# A minibinder against a DUF1398 protein, swap by swap

The binder covers a stretch of β-strands on its target, a DUF1398 domain-containing protein from Actinomycetota, along with part of the first helix and a long neighbouring loop. It lays a short strand beside one of the target's strands and a helix across the adjoining surface.

Target: MSSAIENLQAAHERAAQLRPRAHGFPLVAEVLRQAGVNRYHHSIPSGTTLYLTDAGAVVMQADPVVSGMTDVAPWNRDALIAAIRTDQAGDTSYSQFTRSCWEAGVVNYDVDLSGRTCTYAGAGGEQYVESYPQVEVDQR

Starting binder, 77 residues: MKKRRYLENASEPELQSFIQLAGYVSILLRKEGVDVEEYMDEIYEATNEVLDKYPGGISEKQAEKAEKEVIELIRKR

Co-folded model of the target and the binder:
Amino acid sequence: MSSAIENLQAAHERAAQLRPRAHGFPLVAEVLRQAGVNRYHHSIPSGTTLYLTDAGAVVMQADPVVSGMTDVAPWNRDALIAAIRTDQAGDTSYSQFTRSCWEAGVVNYDVDLSGRTCTYAGAGGEQYVESYPQVEVDQR
Amino acid sequence: MKKRRYLENASEPELQSFIQLAGYVSILLRKEGVDVEEYMDEIYEATNEVLDKYPGGISEKQAEKAEKEVIELIRKR
Repeated sequence: MSSAIENLQAAHERAAQLRPRAHGFPLVAEVLRQAGVNRYHHSIPSGTTLYLTDAGAVVMQADPVVSGMTDVAPWNRDALIAAIRTDQAGDTSYSQFTRSCWEAGVVNYDVDLSGRTCTYAGAGGEQYVESYPQVEVDQR
Repeated sequence: MKKRRYLENASEPELQSFIQLAGYVSILLRKEGVDVEEYMDEIYEATNEVLDKYPGGISEKQAEKAEKEVIELIRKR
């Protein structure tokens, strides 16, 4: 068993135990960073994620959050920003956030965990780049 | 039902090619009215089968051809 996979599995379990206490996406990102993840790229339509970690690169395939025959929505920057703010306030789960991104026209997002930046990309080459807030995971 | 499958016995360029192909194919299948969730195994298998032809990942020049090859494999099933 690769230590990269073991680290990811432990990080996802830890993130699940901490949600929905506070912070959606920023909480998950900090848990992954503590587990050695430096960057990840999530493809919404395929449910796949590439993780670049201290222990190696891994692709994880999971069931897409967006099920059925739903096509990509038109790019809507204002809807995307609203979804991000709602999630940062702790009002959505990671899956609900991802679904809201899809509905705003996002097909993938790329996270640099050291710089705490997220790049959201649409199907037509659209992009929105934003830093997300730092959260403390071990506070209780 | 959440299933997780991991792919790590490949170079980083091959893993990047995997997510690029799977993402493009999934978008195209959704536009054609296919339920991608029901085709997850086919997408995984077809993408890996095509990538076996491209050691070190796909180049920019190869991308369109590889994408069509994945779609053709899925549609024959």

Every structure and outcome here comes from computer prediction, with nothing measured in the lab. Each step is compared with the incumbent, the best design up to that point.

## Step 1: E12->A

What happens if E12, in the binder's first helix, becomes alanine?

Prediction: The variant ranks worse. E12 rests against target L52 and A57, whereas alanine makes no lasting contact, probably because it is too short. Elsewhere, binder D35 loses its hydrogen bond to the backbone of target G68. The starting design stays the incumbent.

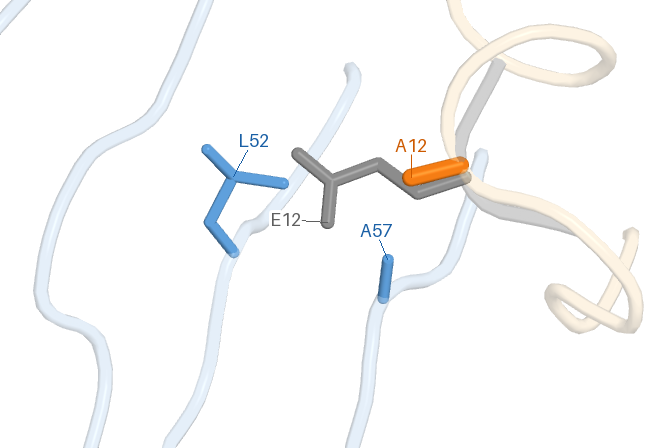
E12->A beside target L52 and A57, with the old side chain gray, the new one orange and target residues blue. The close-ups each come from a single predicted structure, whose polar contacts are dashed; the text counts only contacts that most of the models share.

## Step 2: Y6->Q and G23->L

How does the binder fare with glutamine at strand position 6 and leucine at helix position 23?

Prediction: It ranks far worse and cannot be placed reliably on the target. Y6 lies against target I5, Q9, V58 and M60, while G23 only grazes target S43, P45 and S46. Losing the ring or crowding the helix could each be responsible, and neither swap is kept.

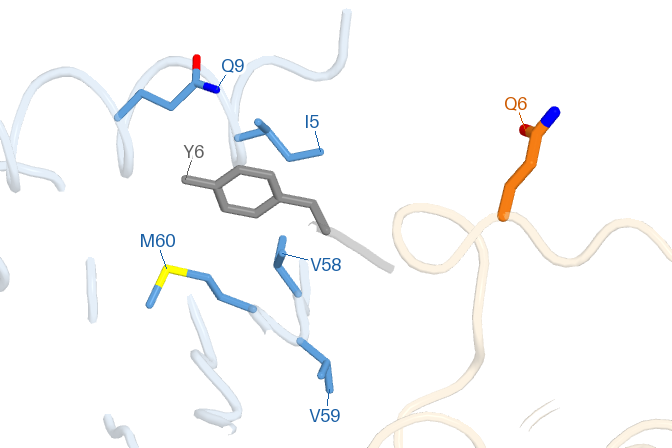
Y6->Q, laid onto the earlier pose, with target I5, Q9, V58 and M60.

## Step 3: R30->K

Can lysine stand in for R30 in the binder's first helix?

Prediction: Binding is predicted to weaken sharply, with no dependable pose. R30 hydrogen-bonds to the backbone of target P45 and V66 and leans on target W102. Lysine retains the charge, so what it probably lacks is arginine's flat guanidinium group, which can reach several backbone carbonyls at once. R30 stays.

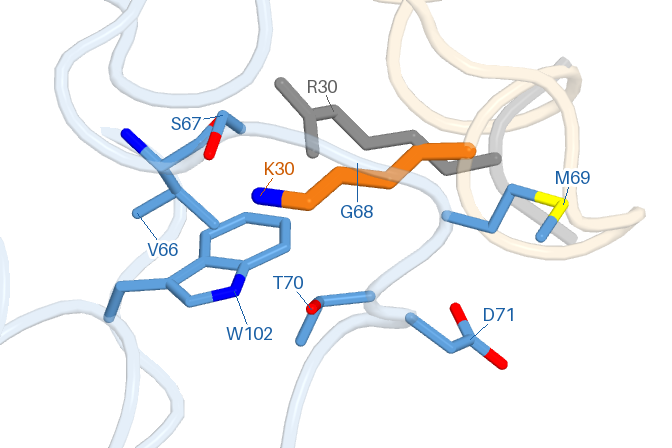
R30->K, laid onto the earlier pose, with target V66 through D71 and W102.

## Step 4: R30->N

What about asparagine at the same position?

Prediction: This also ranks far worse, and its placement is uncertain. Asparagine can donate hydrogen bonds, but it is neutral and probably too short to span the target backbone sites that R30 joins. The incumbent is unchanged.

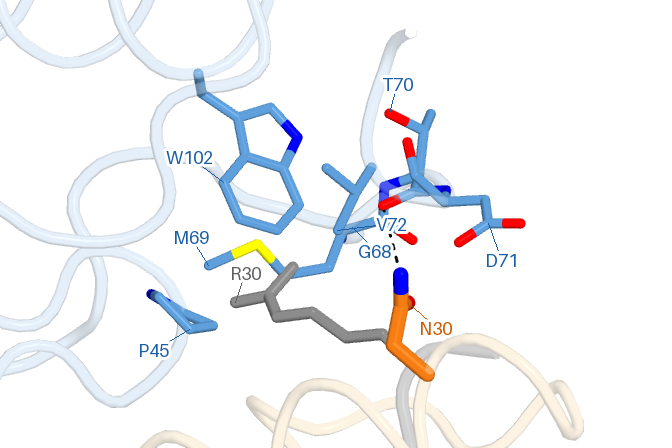
R30->N near target P45, G68 through V72 and W102.

## Step 5: I19->K

What does lysine do in place of I19, in the binder's first helix?

Prediction: The design is predicted to bind far worse and finds no convincing pose. I19 sits over the target's strands, contacting H41, S43, T48, T49 and L50. A long, charged side chain would likely be hard to bury there, and the swap is dropped.

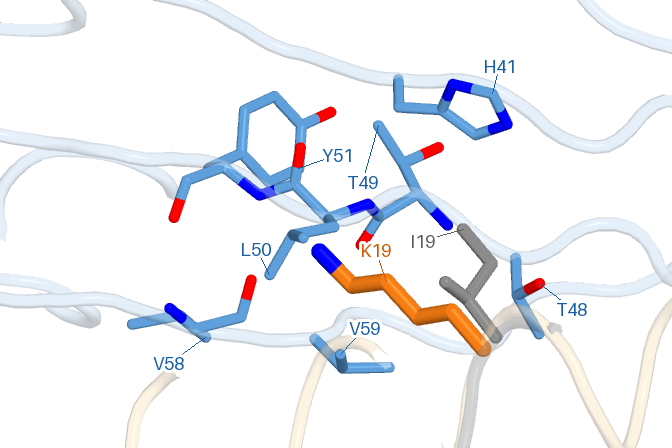
I19->K, laid onto the earlier pose, with target H41, T48, L50 and V59.

## Step 6: I19->W

And if binder position 19 takes tryptophan?

Prediction: The ranking again falls a long way, with no trustworthy complex. Tryptophan is hydrophobic like isoleucine, so the likely trouble is size: its rings may not fit between the binder helix and target T48 and L50. The incumbent holds.

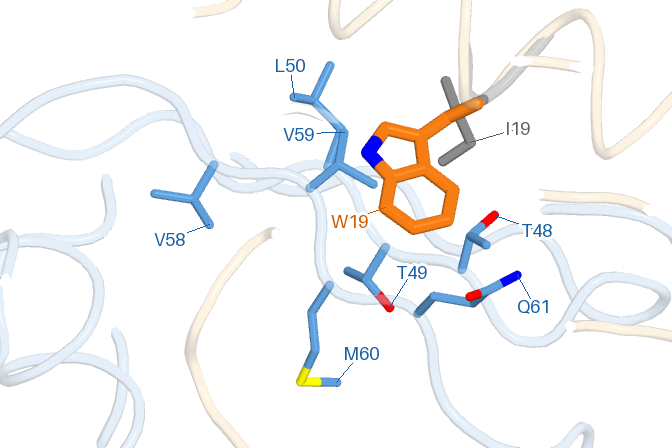
I19->W, laid onto the earlier pose, with target T48 through L50 and V58 through Q61.

## Step 7: Y6->E

How does glutamate compare with tyrosine on the binder's strand?

Prediction: It ranks far worse, leaving the binding mode unresolved. This lone swap removes the ring from a largely nonpolar patch of target I5, V58 and M60 and offers a charge instead. With step 2, it suggests that the patch favors a broad hydrophobic face. Y6 remains.

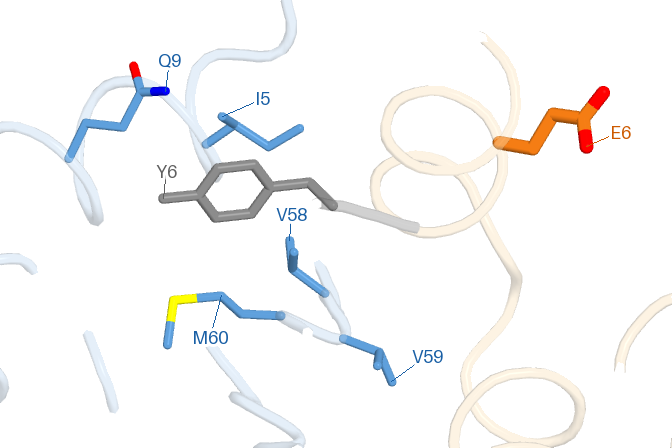
Y6->E, laid onto the earlier pose, with target I5, Q9, V58 and M60.

## Step 8: I27->F

What follows when I27, in the binder's first helix, becomes phenylalanine?

Prediction: The swap is predicted to weaken binding greatly, and the binder has no clear placement. I27 nestles against target P45 and V107. A rigid ring may be too large or the wrong shape for that spot, so the incumbent keeps isoleucine.

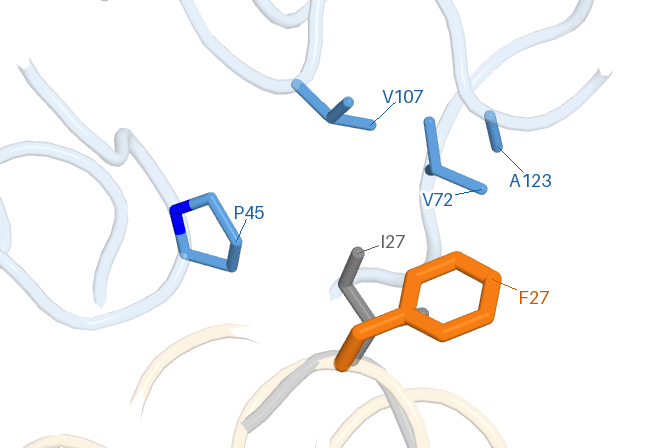
I27->F, laid onto the earlier pose, with target P45, V72, V107 and A123.

## Step 9: G33->I

What is the effect of isoleucine at G33, in the loop after the binder's first helix?

Prediction: The variant ranks far worse and yields no reliable pose. G33 only brushes target M69, so lost contacts hardly explain this. Glycine may allow a backbone turn that β-branched isoleucine adopts poorly. The swap is discarded.

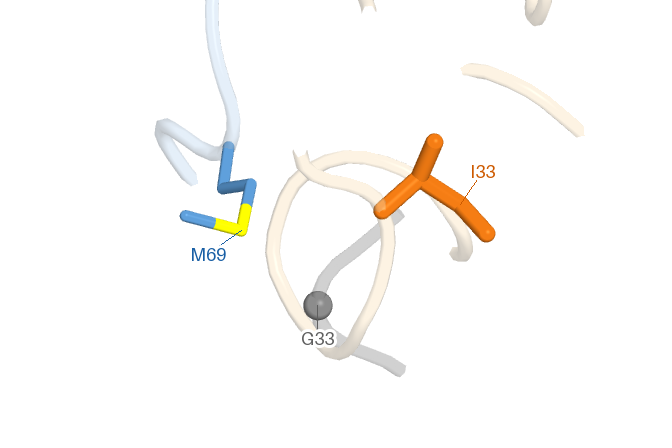
G33->I, laid onto the earlier pose, beside target M69.

## Step 10: R4->F and R30->Q

What if the binder trades loop residue R4 for phenylalanine and R30 for glutamine?

Prediction: The pair is predicted to bind far worse, with no settled pose. R4 lies along target H12 and M60, and R30 grips the target's backbone. The other swaps at position 30 make glutamine a suspect, but the two effects cannot be separated. Both arginines stay.

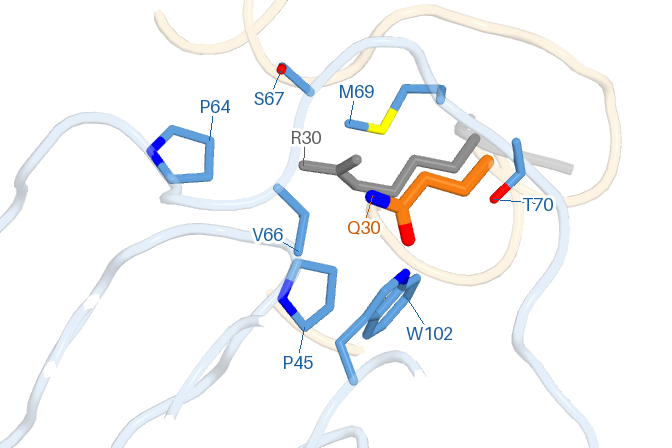
R30->Q with target P45, V66, T70 and W102.

## Step 11: E12->I and E38->K

How do isoleucine at position 12 and lysine at position 38, in the binder's second helix, work together?

Prediction: They rank better, and both pass into the new incumbent. I12 keeps the contact with target L52, though not A57. It plausibly suits leucine by offering nonpolar bulk that alanine lacked. Position 38 has no persistent target contact before or after. Binder R30 exchanges its backbone hydrogen bond to target V66 for bonds to S67 and T70, while binder Q16 slips off target L50. Neither swap can be credited alone.

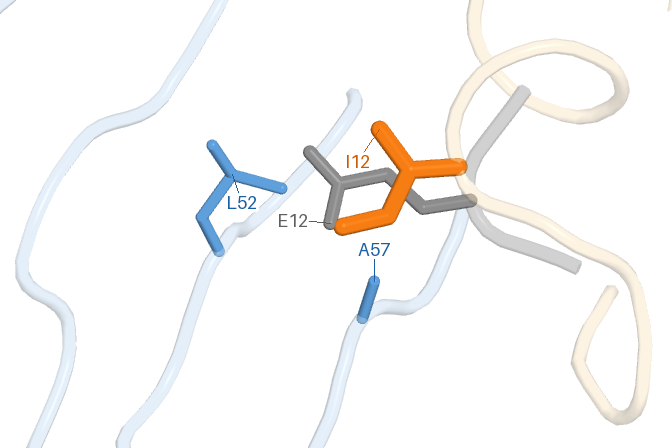
E12->I with target L52 and A57.

## Step 12: L7->G

What happens when L7, on the binder's strand, becomes glycine?

Prediction: The design ranks far worse and its docking is uncertain. L7 pairs with target V59 through backbone hydrogen bonding. Glycine has the same backbone groups, but its flexibility probably destabilizes the strand, and it offers no side chain to bury. L7 is retained.

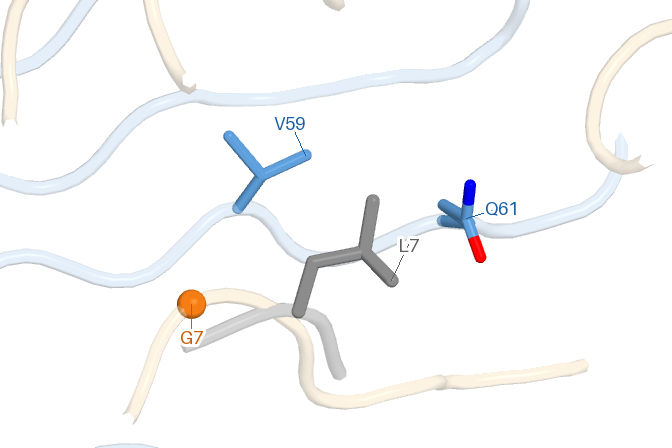
L7->G, laid onto the earlier pose, with target V59 and Q61.

## Step 13: E8->L

Does leucine suit the binder loop position held by E8?

Prediction: A large weakening of binding is predicted. Leucine still touches target I5 but cannot make glutamate's hydrogen bond to target S2. Farther away, binder D35 loses contact with target G68 and binder R30 regains its bond to target V66. The missing S2 bond is a plausible cause, though it may not explain so large a drop. E8 stays.

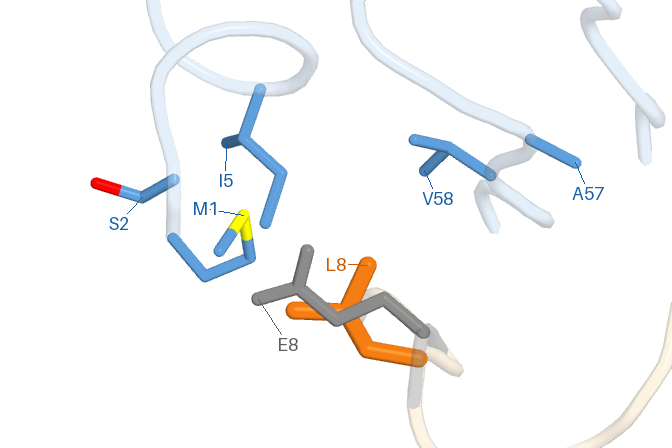
E8->L with target M1, S2, I5, A57 and V58.

## Step 14: L15->F

How does phenylalanine do at L15, in the binder's first helix?

Prediction: It ranks far worse, with no credible pose. L15 fits among target L50, A57 and V59. The ring preserves the hydrophobic character but probably overfills this space, and the incumbent stands.

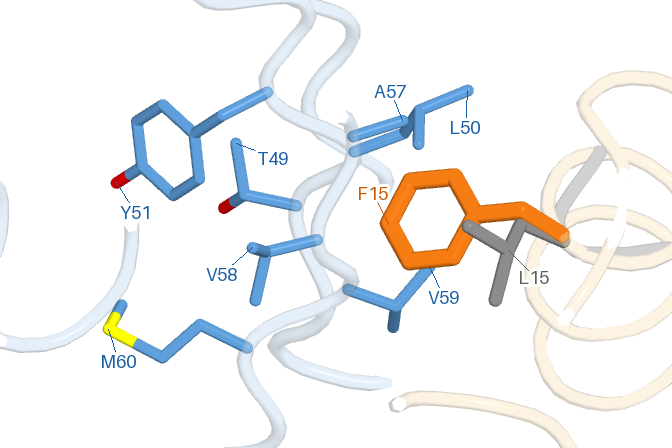
L15->F, laid onto the earlier pose, with target L50, A57 and V59.

## Step 15: R30->N

What does asparagine at position 30 do now that the binder carries I12 and K38?

Prediction: Once more the design is predicted to bind far worse and cannot be positioned with confidence. In this incumbent, R30 bonds to the backbone of target P45, S67 and T70 and touches G68 and W102. Asparagine presumably still falls short, so arginine is kept.

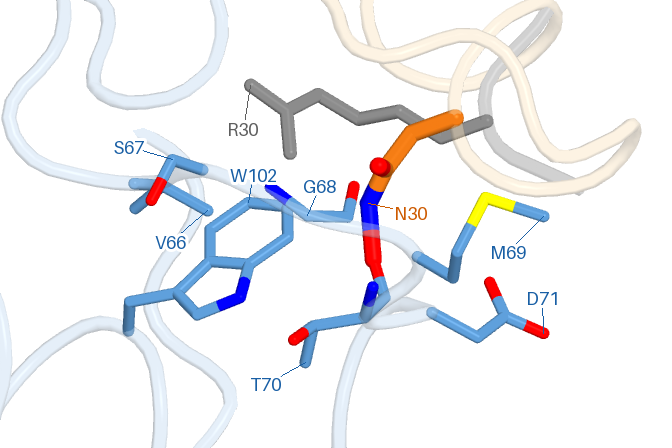
R30->N with target V66 through D71 and W102.

## Step 16: I19->T

What comes of threonine at binder position 19?

Prediction: The variant ranks better and becomes the incumbent. I19 presses on target H41, S43, T48 and T49, while T19 only skims H41, S43, T48, L50 and V59. Binder Q16 regains target L50. Lighter contact does not itself explain a gain, but the results with lysine and tryptophan also fit a cramped, partly polar site where a smaller neutral residue lets the helix settle.

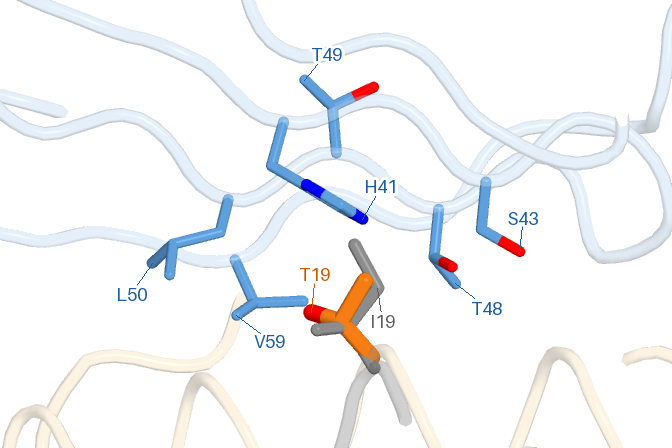
I19->T with target H41, S43, T48, L50 and V59.

## Step 17: A22->V

What changes when A22, a helical turn farther along the binder, becomes valine?

Prediction: The swap is predicted to strengthen binding and is carried forward. Alanine scarcely reaches target S46 and T48, whereas valine sits against both, apparently filling a small gap. Binder T19 now rests on target T48, and binder L7 on target V59. Binder R30 recovers its backbone bond to target V66 and gives up the one to S67.

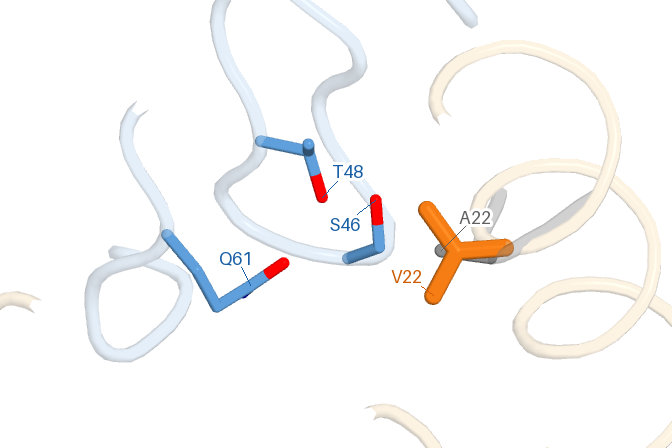
A22->V with target S46, T48 and Q61.

## The resulting design

The best design overall carries E12->I, I19->T, A22->V and E38->K. It ranks far better than the start, and its interface is predicted with confidence.

Final binder: MKKRRYLENASIPELQSFTQLVGYVSILLRKEGVDVEKYMDEIYEATNEVLDKYPGGISEKQAEKAEKEVIELIRKR

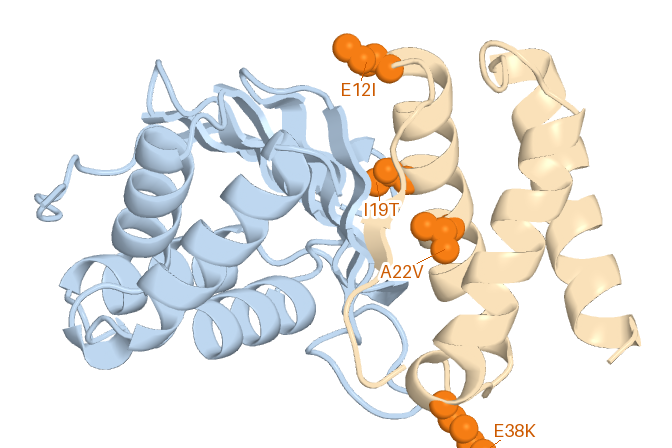
The final complex, with the target pale blue, the binder pale orange and the changed side chains as orange spheres.

## What this target wants from a binder

The predictions favor a binder strand whose R5 and L7 pair with the backbone of target Q61 and V59. Alongside, they favor aromatic Y6 over target I5, V58 and M60, and E8 hydrogen-bonded to target S2.

Along the binder's first helix, size appears to matter as much as hydrophobicity. The preferred set is L15 among target L50, A57 and V59, small neutral T19 over target T48, V22 against target S46 and T48, and I27 against target P45 and V107. Isoleucine at 12 reaches target L52, though its benefit is seen only together with K38. Position 30 favors arginine, which in the final model rests on target W102 and bonds to the backbone of P45, V66, G68 and T70.

The predictions argue against aromatic rings at binder positions 15, 19 and 27, lysine at 19, glutamate at 6, leucine at 8 and alanine at 12. They also disfavor glycine at strand position 7, isoleucine in place of loop G33, and every tested replacement for R30, even one that keeps its charge.